The binder covers a surface of a phosphoribosyltransferase from Alphaproteobacteria made up of an exposed strand near the N-terminus, a neighbouring helix, and loops and short helices toward the C-terminus. It is a 64-residue minibinder whose third strand pairs with that target strand.

Target sequence: MVAGWMGFPYLSISTGLTYSYTIGYKLKDKTGEHWTARFIRFKDKNNKAEWGGATVFYEAVPALIKHLGVDPKRTTFVPALSSSEKTADANRAMCWIAKTCAEICGVQYRDNALSKQVHQKIHTIFSGDGRTAELDKAQYQSAKIDADHVFVFDDIITRGDTLSRIAQAVLAANPKCKVYGVAFAKAESVGYCPNPDNDQVPARWDDLWKKGEQEHDAKFKKG

Starting binder: GEIKYKVSKKGDTLILTAKDKKGRPFDVLFFLPMDIKKDLRKAVRFLERNGNYDAARKVRKYLQ

Structure prediction before any mutation:
Amino acid sequence: MVAGWMGFPYLSISTGLTYSYTIGYKLKDKTGEHWTARFIRFKDKNNKAEWGGATVFYEAVPALIKHLGVDPKRTTFVPALSSSEKTADANRAMCWIAKTCAEICGVQYRDNALSKQVHQKIHTIFSGDGRTAELDKAQYQSAKIDADHVFVFDDIITRGDTLSRIAQAVLAANPKCKVYGVAFAKAESVGYCPNPDNDQVPARWDDLWKKGEQEHDAKFKKG
Amino acid sequence: GEIKYKVSKKGDTLILTAKDKKGRPFDVLFFLPMDIKKDLRKAVRFLERNGNYDAARKVRKYLQ
Repeated sequence: MVAGWMGFPYLSISTGLTYSYTIGYKLKDKTGEHWTARFIRFKDKNNKAEWGGATVFYEAVPALIKHLGVDPKRTTFVPALSSSEKTADANRAMCWIAKTCAEICGVQYRDNALSKQVHQKIHTIFSGDGRTAELDKAQYQSAKIDADHVFVFDDIITRGDTLSRIAQAVLAANPKCKVYGVAFAKAESVGYCPNPDNDQVPARWDDLWKKGEQEHDAKFKKG
Repeated sequence: GEIKYKVSKKGDTLILTAKDKKGRPFDVLFFLPMDIKKDLRKAVRFLERNGNYDAARKVRKYLQ
């Protein structure tokens, strides 16, 4: 199995994140690019895209965990929270995907480790001061997590502000752990993106996403 | 400008390291102990299209 991940060391600078990993890029200004279109459909809660993403993560995440060599007994997966959530909704796709990934990897899953207040969607706020003020309202908090490694699962990383607040909250309650971001995509404009066609994403991830969508269609055919 | 990739290996991981157009470092990771020849050929073509011929040659070493 090929594990093709992107890593973003710059997201770790002064954020509390040890590292952040994504499958590819979400291109802000090329929404027809085929990986970007998939990630947009996933974010928009399209059921086929949720099955496609799940099928990829069920192979990619275990490969990442094996590569990192973390002790499964000392590793925990947690879902990030949407703007409208005070705690994670088990029915949201990234939540059940992360839970299944934890089962496959033999690690703990904690759906209630993180909490916050409800706030506006950060990606809809265009000023830096406005985004900071809205994230301050979130007041992210973490429970004690009996783990050395905490992996935070999110759909898409934009600037990393949300993951930074989560990492800081986790470290405040768990000062000796390491915190990692895991998502489908890093958002970028075409003009700054080094891979504006997502050619770095392995062919196997494309095959698995297609398989997951085909399995959804086979199961939910019109009678 | 053209993005320059460095190729390295850590254990069973092939790592392509570069800076993006804002100078920010990023990685592309391939975990080698699997059947990856199709994906490595894709990586070689991607590097060649970007003018990264020395990096492409280094990646090609892991084919066949």

All structures and binding outcomes here come from computation, and none has been measured. Each variant is compared with the reference, the best design up to that point. Replacements are always in the binder, and the residues they touch belong to the target.

## Variant 1

Problem: Leu29, in the third strand, pairs with the target's Trp5 backbone and packs against Tyr21. Loop residue Met34 covers target Met1, Val2 and Ala3. What do L29I and M34L do?

Solution: The variant is predicted to bind better and becomes the reference. Ile29 keeps the same contacts, while Leu34 retains only Val2. Isoleucine's preference for strands may help, but neither replacement is tested alone.

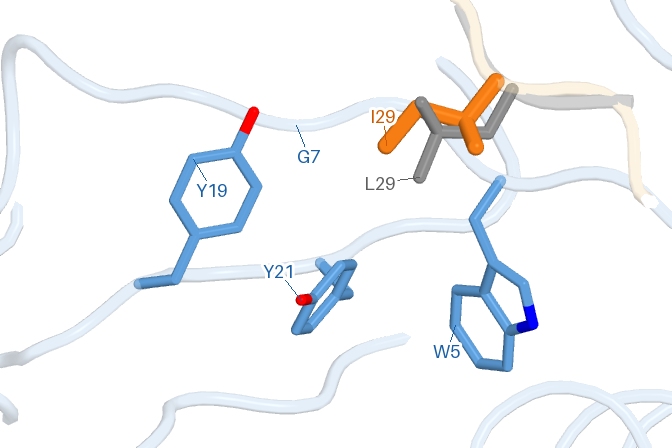
L29I beside target Trp5 and Tyr21, with the old side chain gray, the new one orange and the target blue. Each close-up shows one of several predicted models, with close polar atoms joined by dashes; the description keeps to bonds found in a majority of the models.

## Variant 2

Problem: Loop residue Ile3 rests on target Pro194. How does the larger, aromatic I3F fare?

Solution: Predicted affinity decreases. Phe3 still rests on Pro194, so the contacts do not explain the loss.

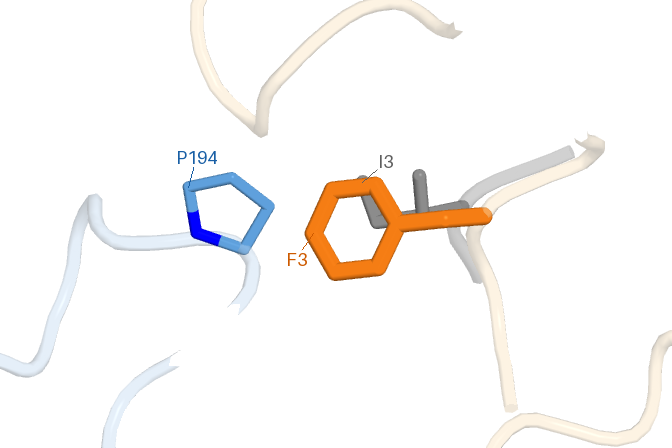
I3F beside target Pro194.

## Variant 3

Problem: Asp35, in a loop, only grazes target Met1. What happens when D35M removes its charge?

Solution: The predicted effect is positive, and D35M is kept. Met35 packs against target Val2, and binder Lys42 gains a hydrogen bond to the Val201 backbone. A nonpolar side chain probably suits this greasy N-terminus better than a carboxylate.

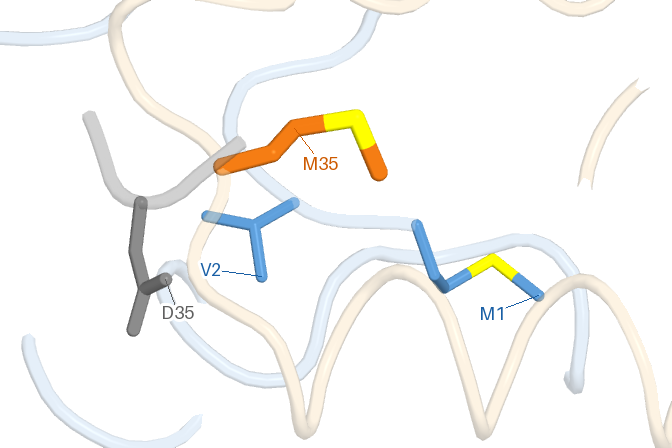
D35M near target Met1 and Val2, with the old binder overlaid on the new pose.

## Variant 4

Problem: Asp27, in the third strand, pairs with the target's Gly7 backbone and hydrogen-bonds to Tyr19. Does lengthening it with D27E matter?

Solution: The variant ranks about the same, so the reference stands. Glu27 preserves both interactions.

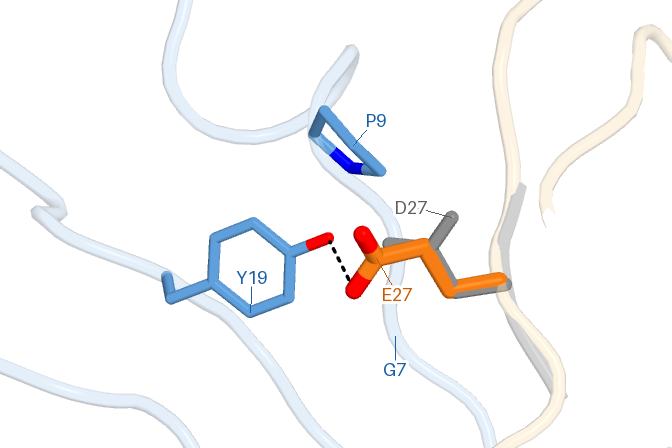
D27E with target Gly7 and Tyr19.

## Variant 5

Problem: Thr13, in the second strand, packs against and hydrogen-bonds to target His67. In the third strand, Val28 touches target Gln200 and Phe30 touches Met1. What follows from T13V, V28L and F30M?

Solution: Predicted affinity increases greatly, and all three are carried forward. Val13 stays against His67 without the hydrogen bond, while binder Lys10 gains one to the His67 backbone. Leu28 reaches target Met1, Ala3 and Met6, and Met30 covers Met1 and Ala3. Fuller nonpolar packing plausibly explains the gain, though no single replacement can claim it.

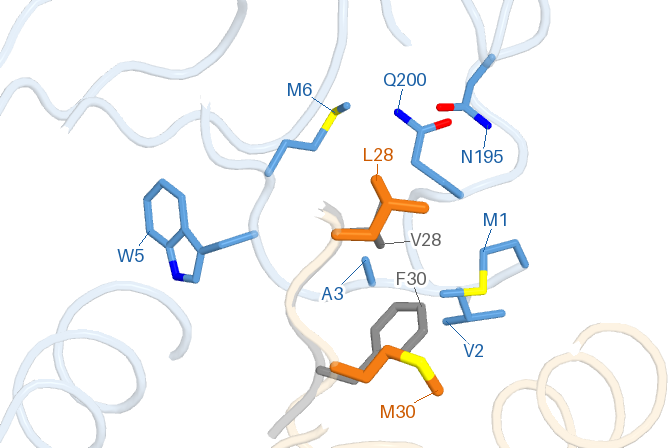
V28L and F30M among target Met1, Ala3, Met6 and Gln200.

## Variant 6

Problem: In the third strand, Phe26 touches target Pro194, and Phe31 nestles among Trp5, Ala63, Leu64 and His67. What is the effect of F26L with F31Y?

Solution: The variant ranks far worse, and its placement on the target is uncertain. Tyrosine's hydroxyl may be unwelcome in a largely nonpolar pocket, although F26L could also contribute.

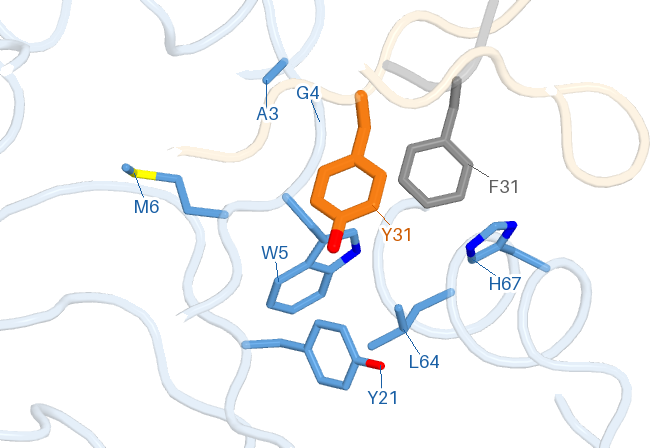
F31Y overlaid on the reference pose, near target Trp5, Leu64 and His67.

## Variant 7

Problem: Lys10, in the first strand, packs against and hydrogen-bonds to target His67. Leu34 now makes a backbone hydrogen bond to target Arg204. How do K10S and L34D fare?

Solution: The predicted effect is negative. Ser10 has no lasting contact, and Asp34 merely brushes Ala63 and Arg204, forming no salt bridge. Either loss could be responsible.

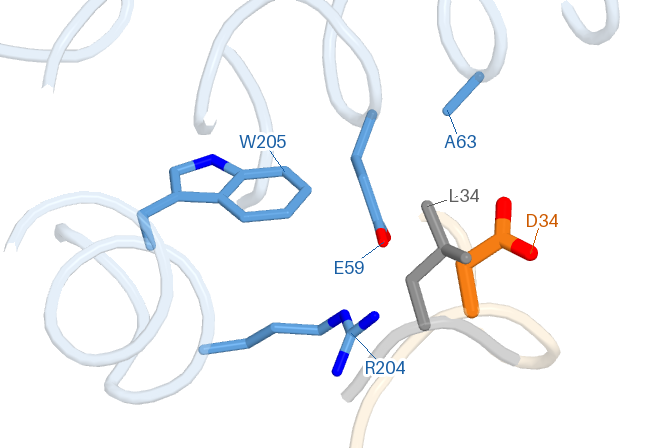
L34D near target Ala63 and Arg204.

## Variant 8

Problem: Loop residue Lys22 lies against target Tyr192, and Asp27 bonds to Gly7 and Tyr19. What does the charge reversal K22D do alongside D27E?

Solution: Predicted affinity is essentially unchanged, and neither is kept. Asp22 adds a hydrogen bond to Tyr192 and Glu27 keeps its bonds. Binder Asp39 loses contacts with target Ala203 and Arg204, perhaps offsetting any gain.

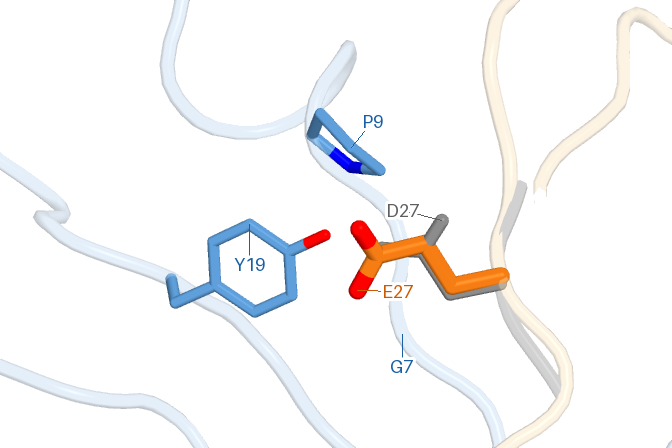
D27E beside target Gly7, Pro9 and Tyr19.

## Variant 9

Problem: Leu34 bonds to target Arg204 through its backbone. What does the bulky L34W bring?

Solution: This variant is predicted to bind worse. Trp34 only skims target Glu59 and Arg204, and binder Lys10 lets go of His67. The ring may shift the binder without finding a pocket of its own.

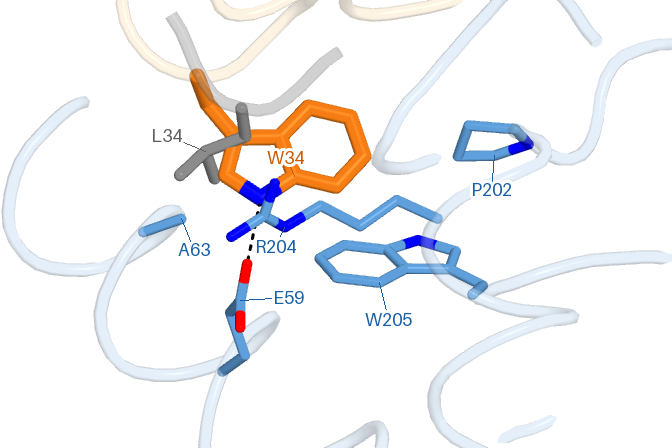
L34W near target Glu59 and Arg204.

## Variant 10

Problem: Phe31 sits among target Trp5, Ala63, Leu64 and His67, while loop residue Ile36 packs against Ala203 and Arg204. What comes of F31N and I36L?

Solution: Predicted affinity decreases sharply, with no reliable binding arrangement. Small, polar asparagine would leave the pocket underfilled, a likely cause, but I36L is not tested separately.

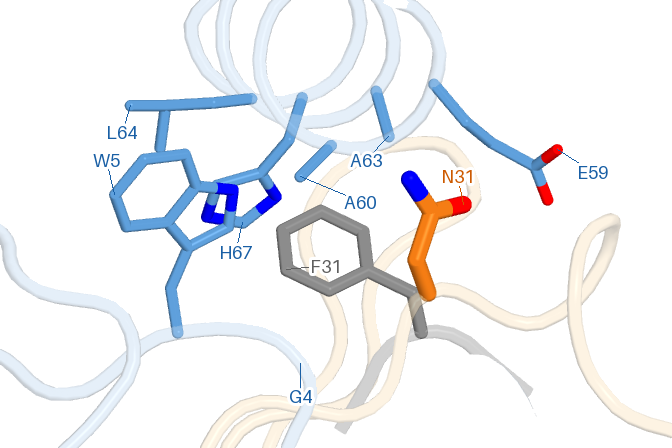
F31N overlaid on the reference pose, near target Trp5, Ala63, Leu64 and His67.

## Variant 11

Problem: Lys22 touches target Tyr192, Asp27 bonds to Gly7 and Tyr19, and Met30 covers Met1 and Ala3. How do K22D, D27E and M30F fare together?

Solution: The predicted effect is strongly negative. Glu27 keeps its bonds, but Asp22 hardly reaches Tyr192, and Phe30 only grazes Ala3 and nearby residues. Since the other two replacements were neutral in variant 8, the evidence points to M30F. Flexible methionine probably fits where a rigid ring cannot.

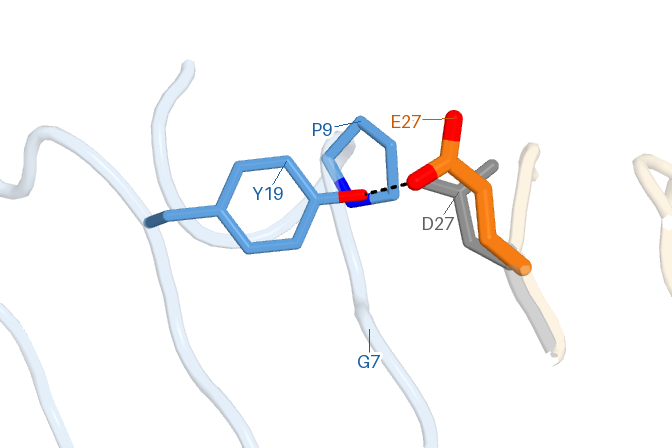
D27E with target Gly7, Pro9 and Tyr19.

## Variant 12

Problem: Leu34 bonds to target Arg204, and Met35 packs against Val2. What do L34P and M35I do to this loop?

Solution: The variant ranks much worse. Neither new residue holds a contact, and binder Lys10 loses target His67. Proline restricts the backbone and lacks an amide hydrogen, so it may distort the loop, though M35I may share responsibility.

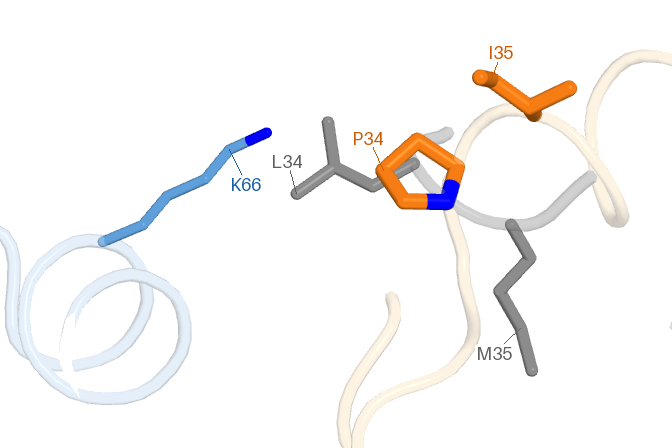
L34P and M35I with target Lys66, the old binder overlaid on the new pose.

## Variant 13

Problem: Asp27 bonds to target Gly7 and Tyr19. What does D27E do alone in the present reference?

Solution: The predicted effect is neutral, and the reference stays. Glu27 keeps the bonds and trades packing against Gly7 for packing against Tyr19.

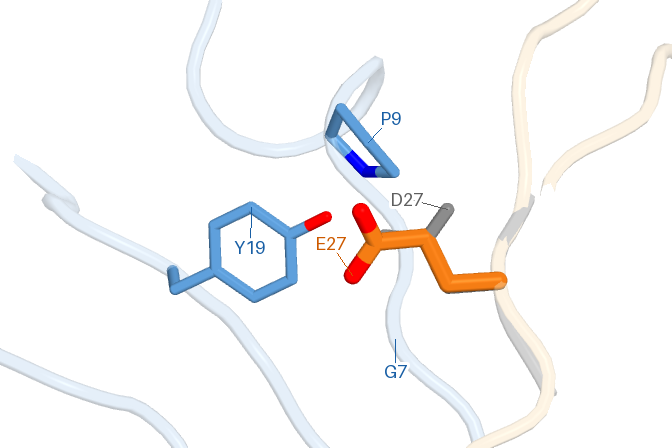
D27E next to target Gly7 and Tyr19.

## Variant 14

Problem: Val13 touches target His67. Ile29 pairs with the target backbone at Gly4 and Trp5 and packs against Trp5 and Tyr21. What results from V13I and I29R?

Solution: The variant is predicted to bind far worse and cannot be placed dependably. Burying a long, charged arginine at the strand pairing seems costlier than enlarging valine, but the two are not separated.

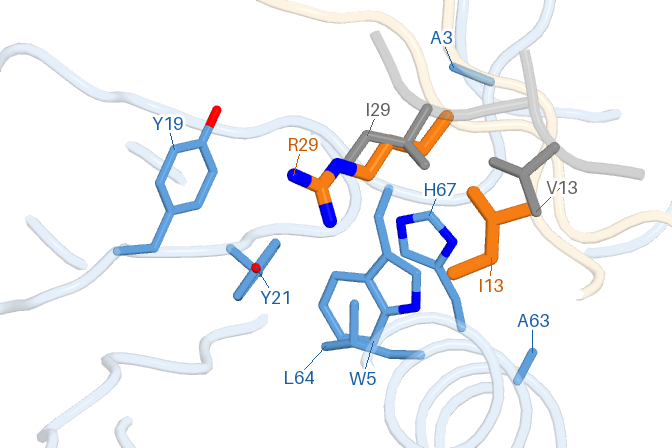
I29R and V13I overlaid on the reference pose, near target Trp5, Tyr21 and His67.

## Variant 15

Problem: Phe31 occupies its pocket beside target Trp5, and Ile36 touches Ala203 and Arg204. Lys42, in the first helix, touches target Val2 and bonds to the Asp199 backbone. How do F31Y, I36A and K42R fare?

Solution: Predicted affinity decreases. Arg42 preserves the lysine's contacts, but Tyr31 retains only Ala63, and Ala36 loses touch with the target. Lost packing at either position could explain the result.

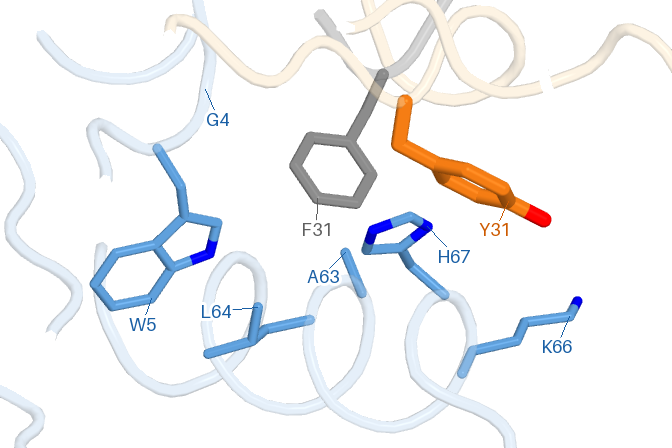
F31Y among target Trp5, Ala63, Leu64 and His67.

## Variant 16

Problem: Asp20, in the second strand, touches target Pro194, and Ile29 lies against Trp5 and Tyr21. What happens with the aromatic replacements D20Y and I29W?

Solution: The predicted effect is strongly negative, leaving the binder's position in doubt. Tryptophan, like arginine before it, may be too large for position 29, although D20Y could matter too.

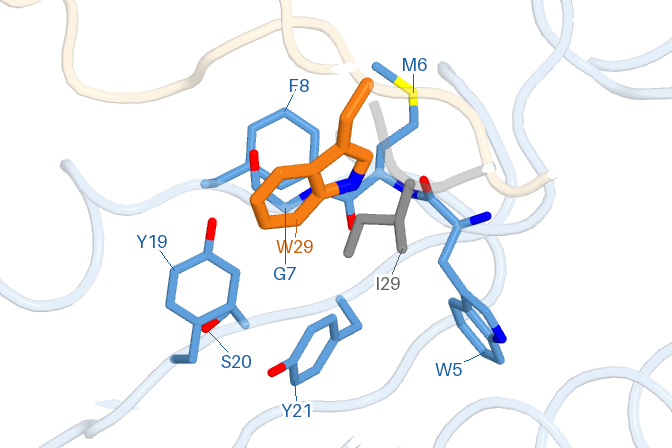
I29W overlaid on the reference pose, near target Trp5, Tyr19 and Tyr21.

## Variant 17

Problem: Asp27 bonds to target Gly7 and Tyr19. Asn50 and Lys58, in the binder's first and second helices, have no lasting target contact. What do D27E, N50Q and K58E do?

Solution: The variant ranks better and becomes the reference. Glu27 keeps its bonds and packs against both partners, binder Ile29 reaches target His67, and Gln50 and Glu58 remain off the interface. D27E alone was neutral, so the helix replacements may act indirectly, but the contacts do not settle the cause.

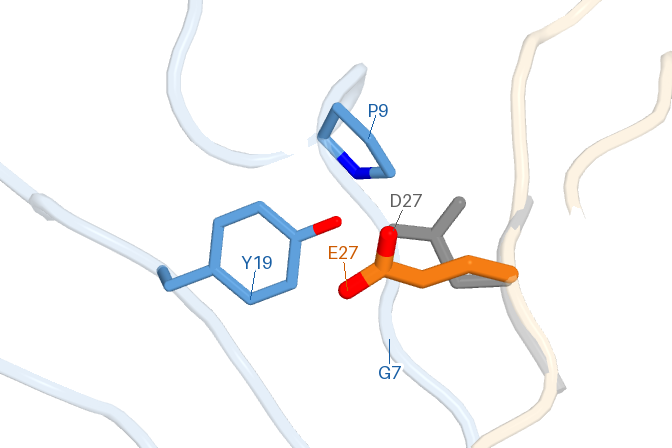
D27E against target Gly7 and Tyr19.

## Variant 18

Problem: Glu27 packs against and bonds to target Gly7 and Tyr19. How does the shorter, uncharged E27T compare?

Solution: The variant ranks about level, so Glu27 stays. Thr27 makes the same hydrogen bonds, suggesting that they do not require a negative charge.

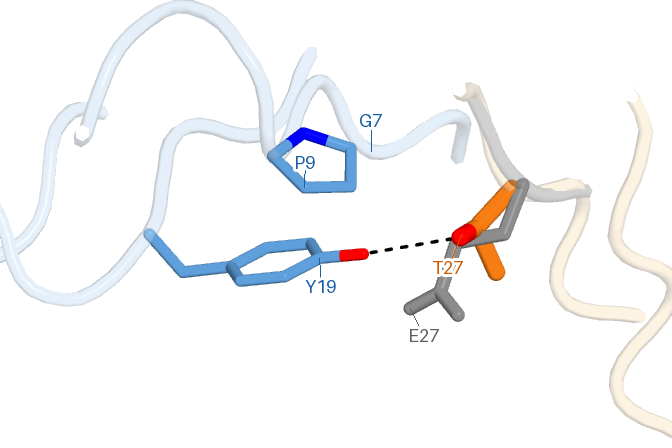
E27T with target Gly7 and Tyr19.

## What the target wants

The best design is variant 17, which ranks far better than the start and has a confidently predicted interface. It carries T13V, D27E, V28L, L29I, F30M, M34L, D35M, N50Q and K58E.

Final binder: GEIKYKVSKKGDVLILTAKDKKGRPFELIMFLPLMIKKDLRKAVRFLERQGNYDAAREVRKYLQ

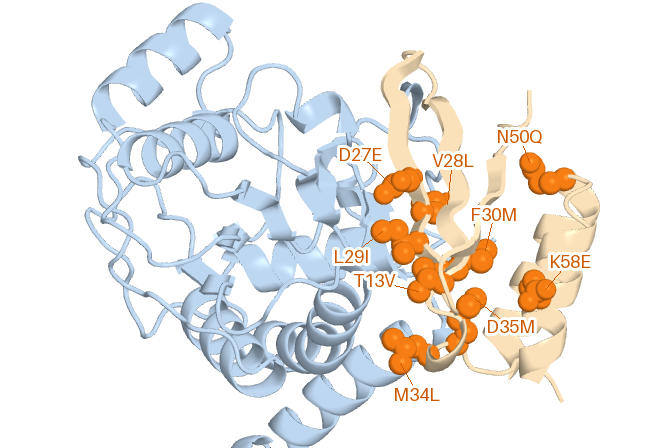
The final complex, with the target pale blue, the binder pale orange and side chains that differ from the start as orange spheres.

The predictions favor a binder strand paired with target Gly4, Trp5 and Gly7 and lined with well-fitting nonpolar side chains. Binder position 29 suits isoleucine against target Trp5 and Tyr21, and position 31 suits phenylalanine among Trp5, Ala63, Leu64 and His67. Binder Leu28, Met30 and Met35 cover the target's nonpolar N-terminus. Position 27 accepts aspartate, glutamate or threonine, each hydrogen-bonding to target Tyr19.

At the edges, the predictions favor keeping binder Lys10 at target His67, Ile36 at Ala203 and Arg204, and leucine at position 34. They argue against phenylalanine at binder positions 3 and 30 and tryptophan at 34. With less certainty, because other replacements came along, they also disfavor arginine or tryptophan at 29, tyrosine or asparagine at 31, and aspartate or proline at 34.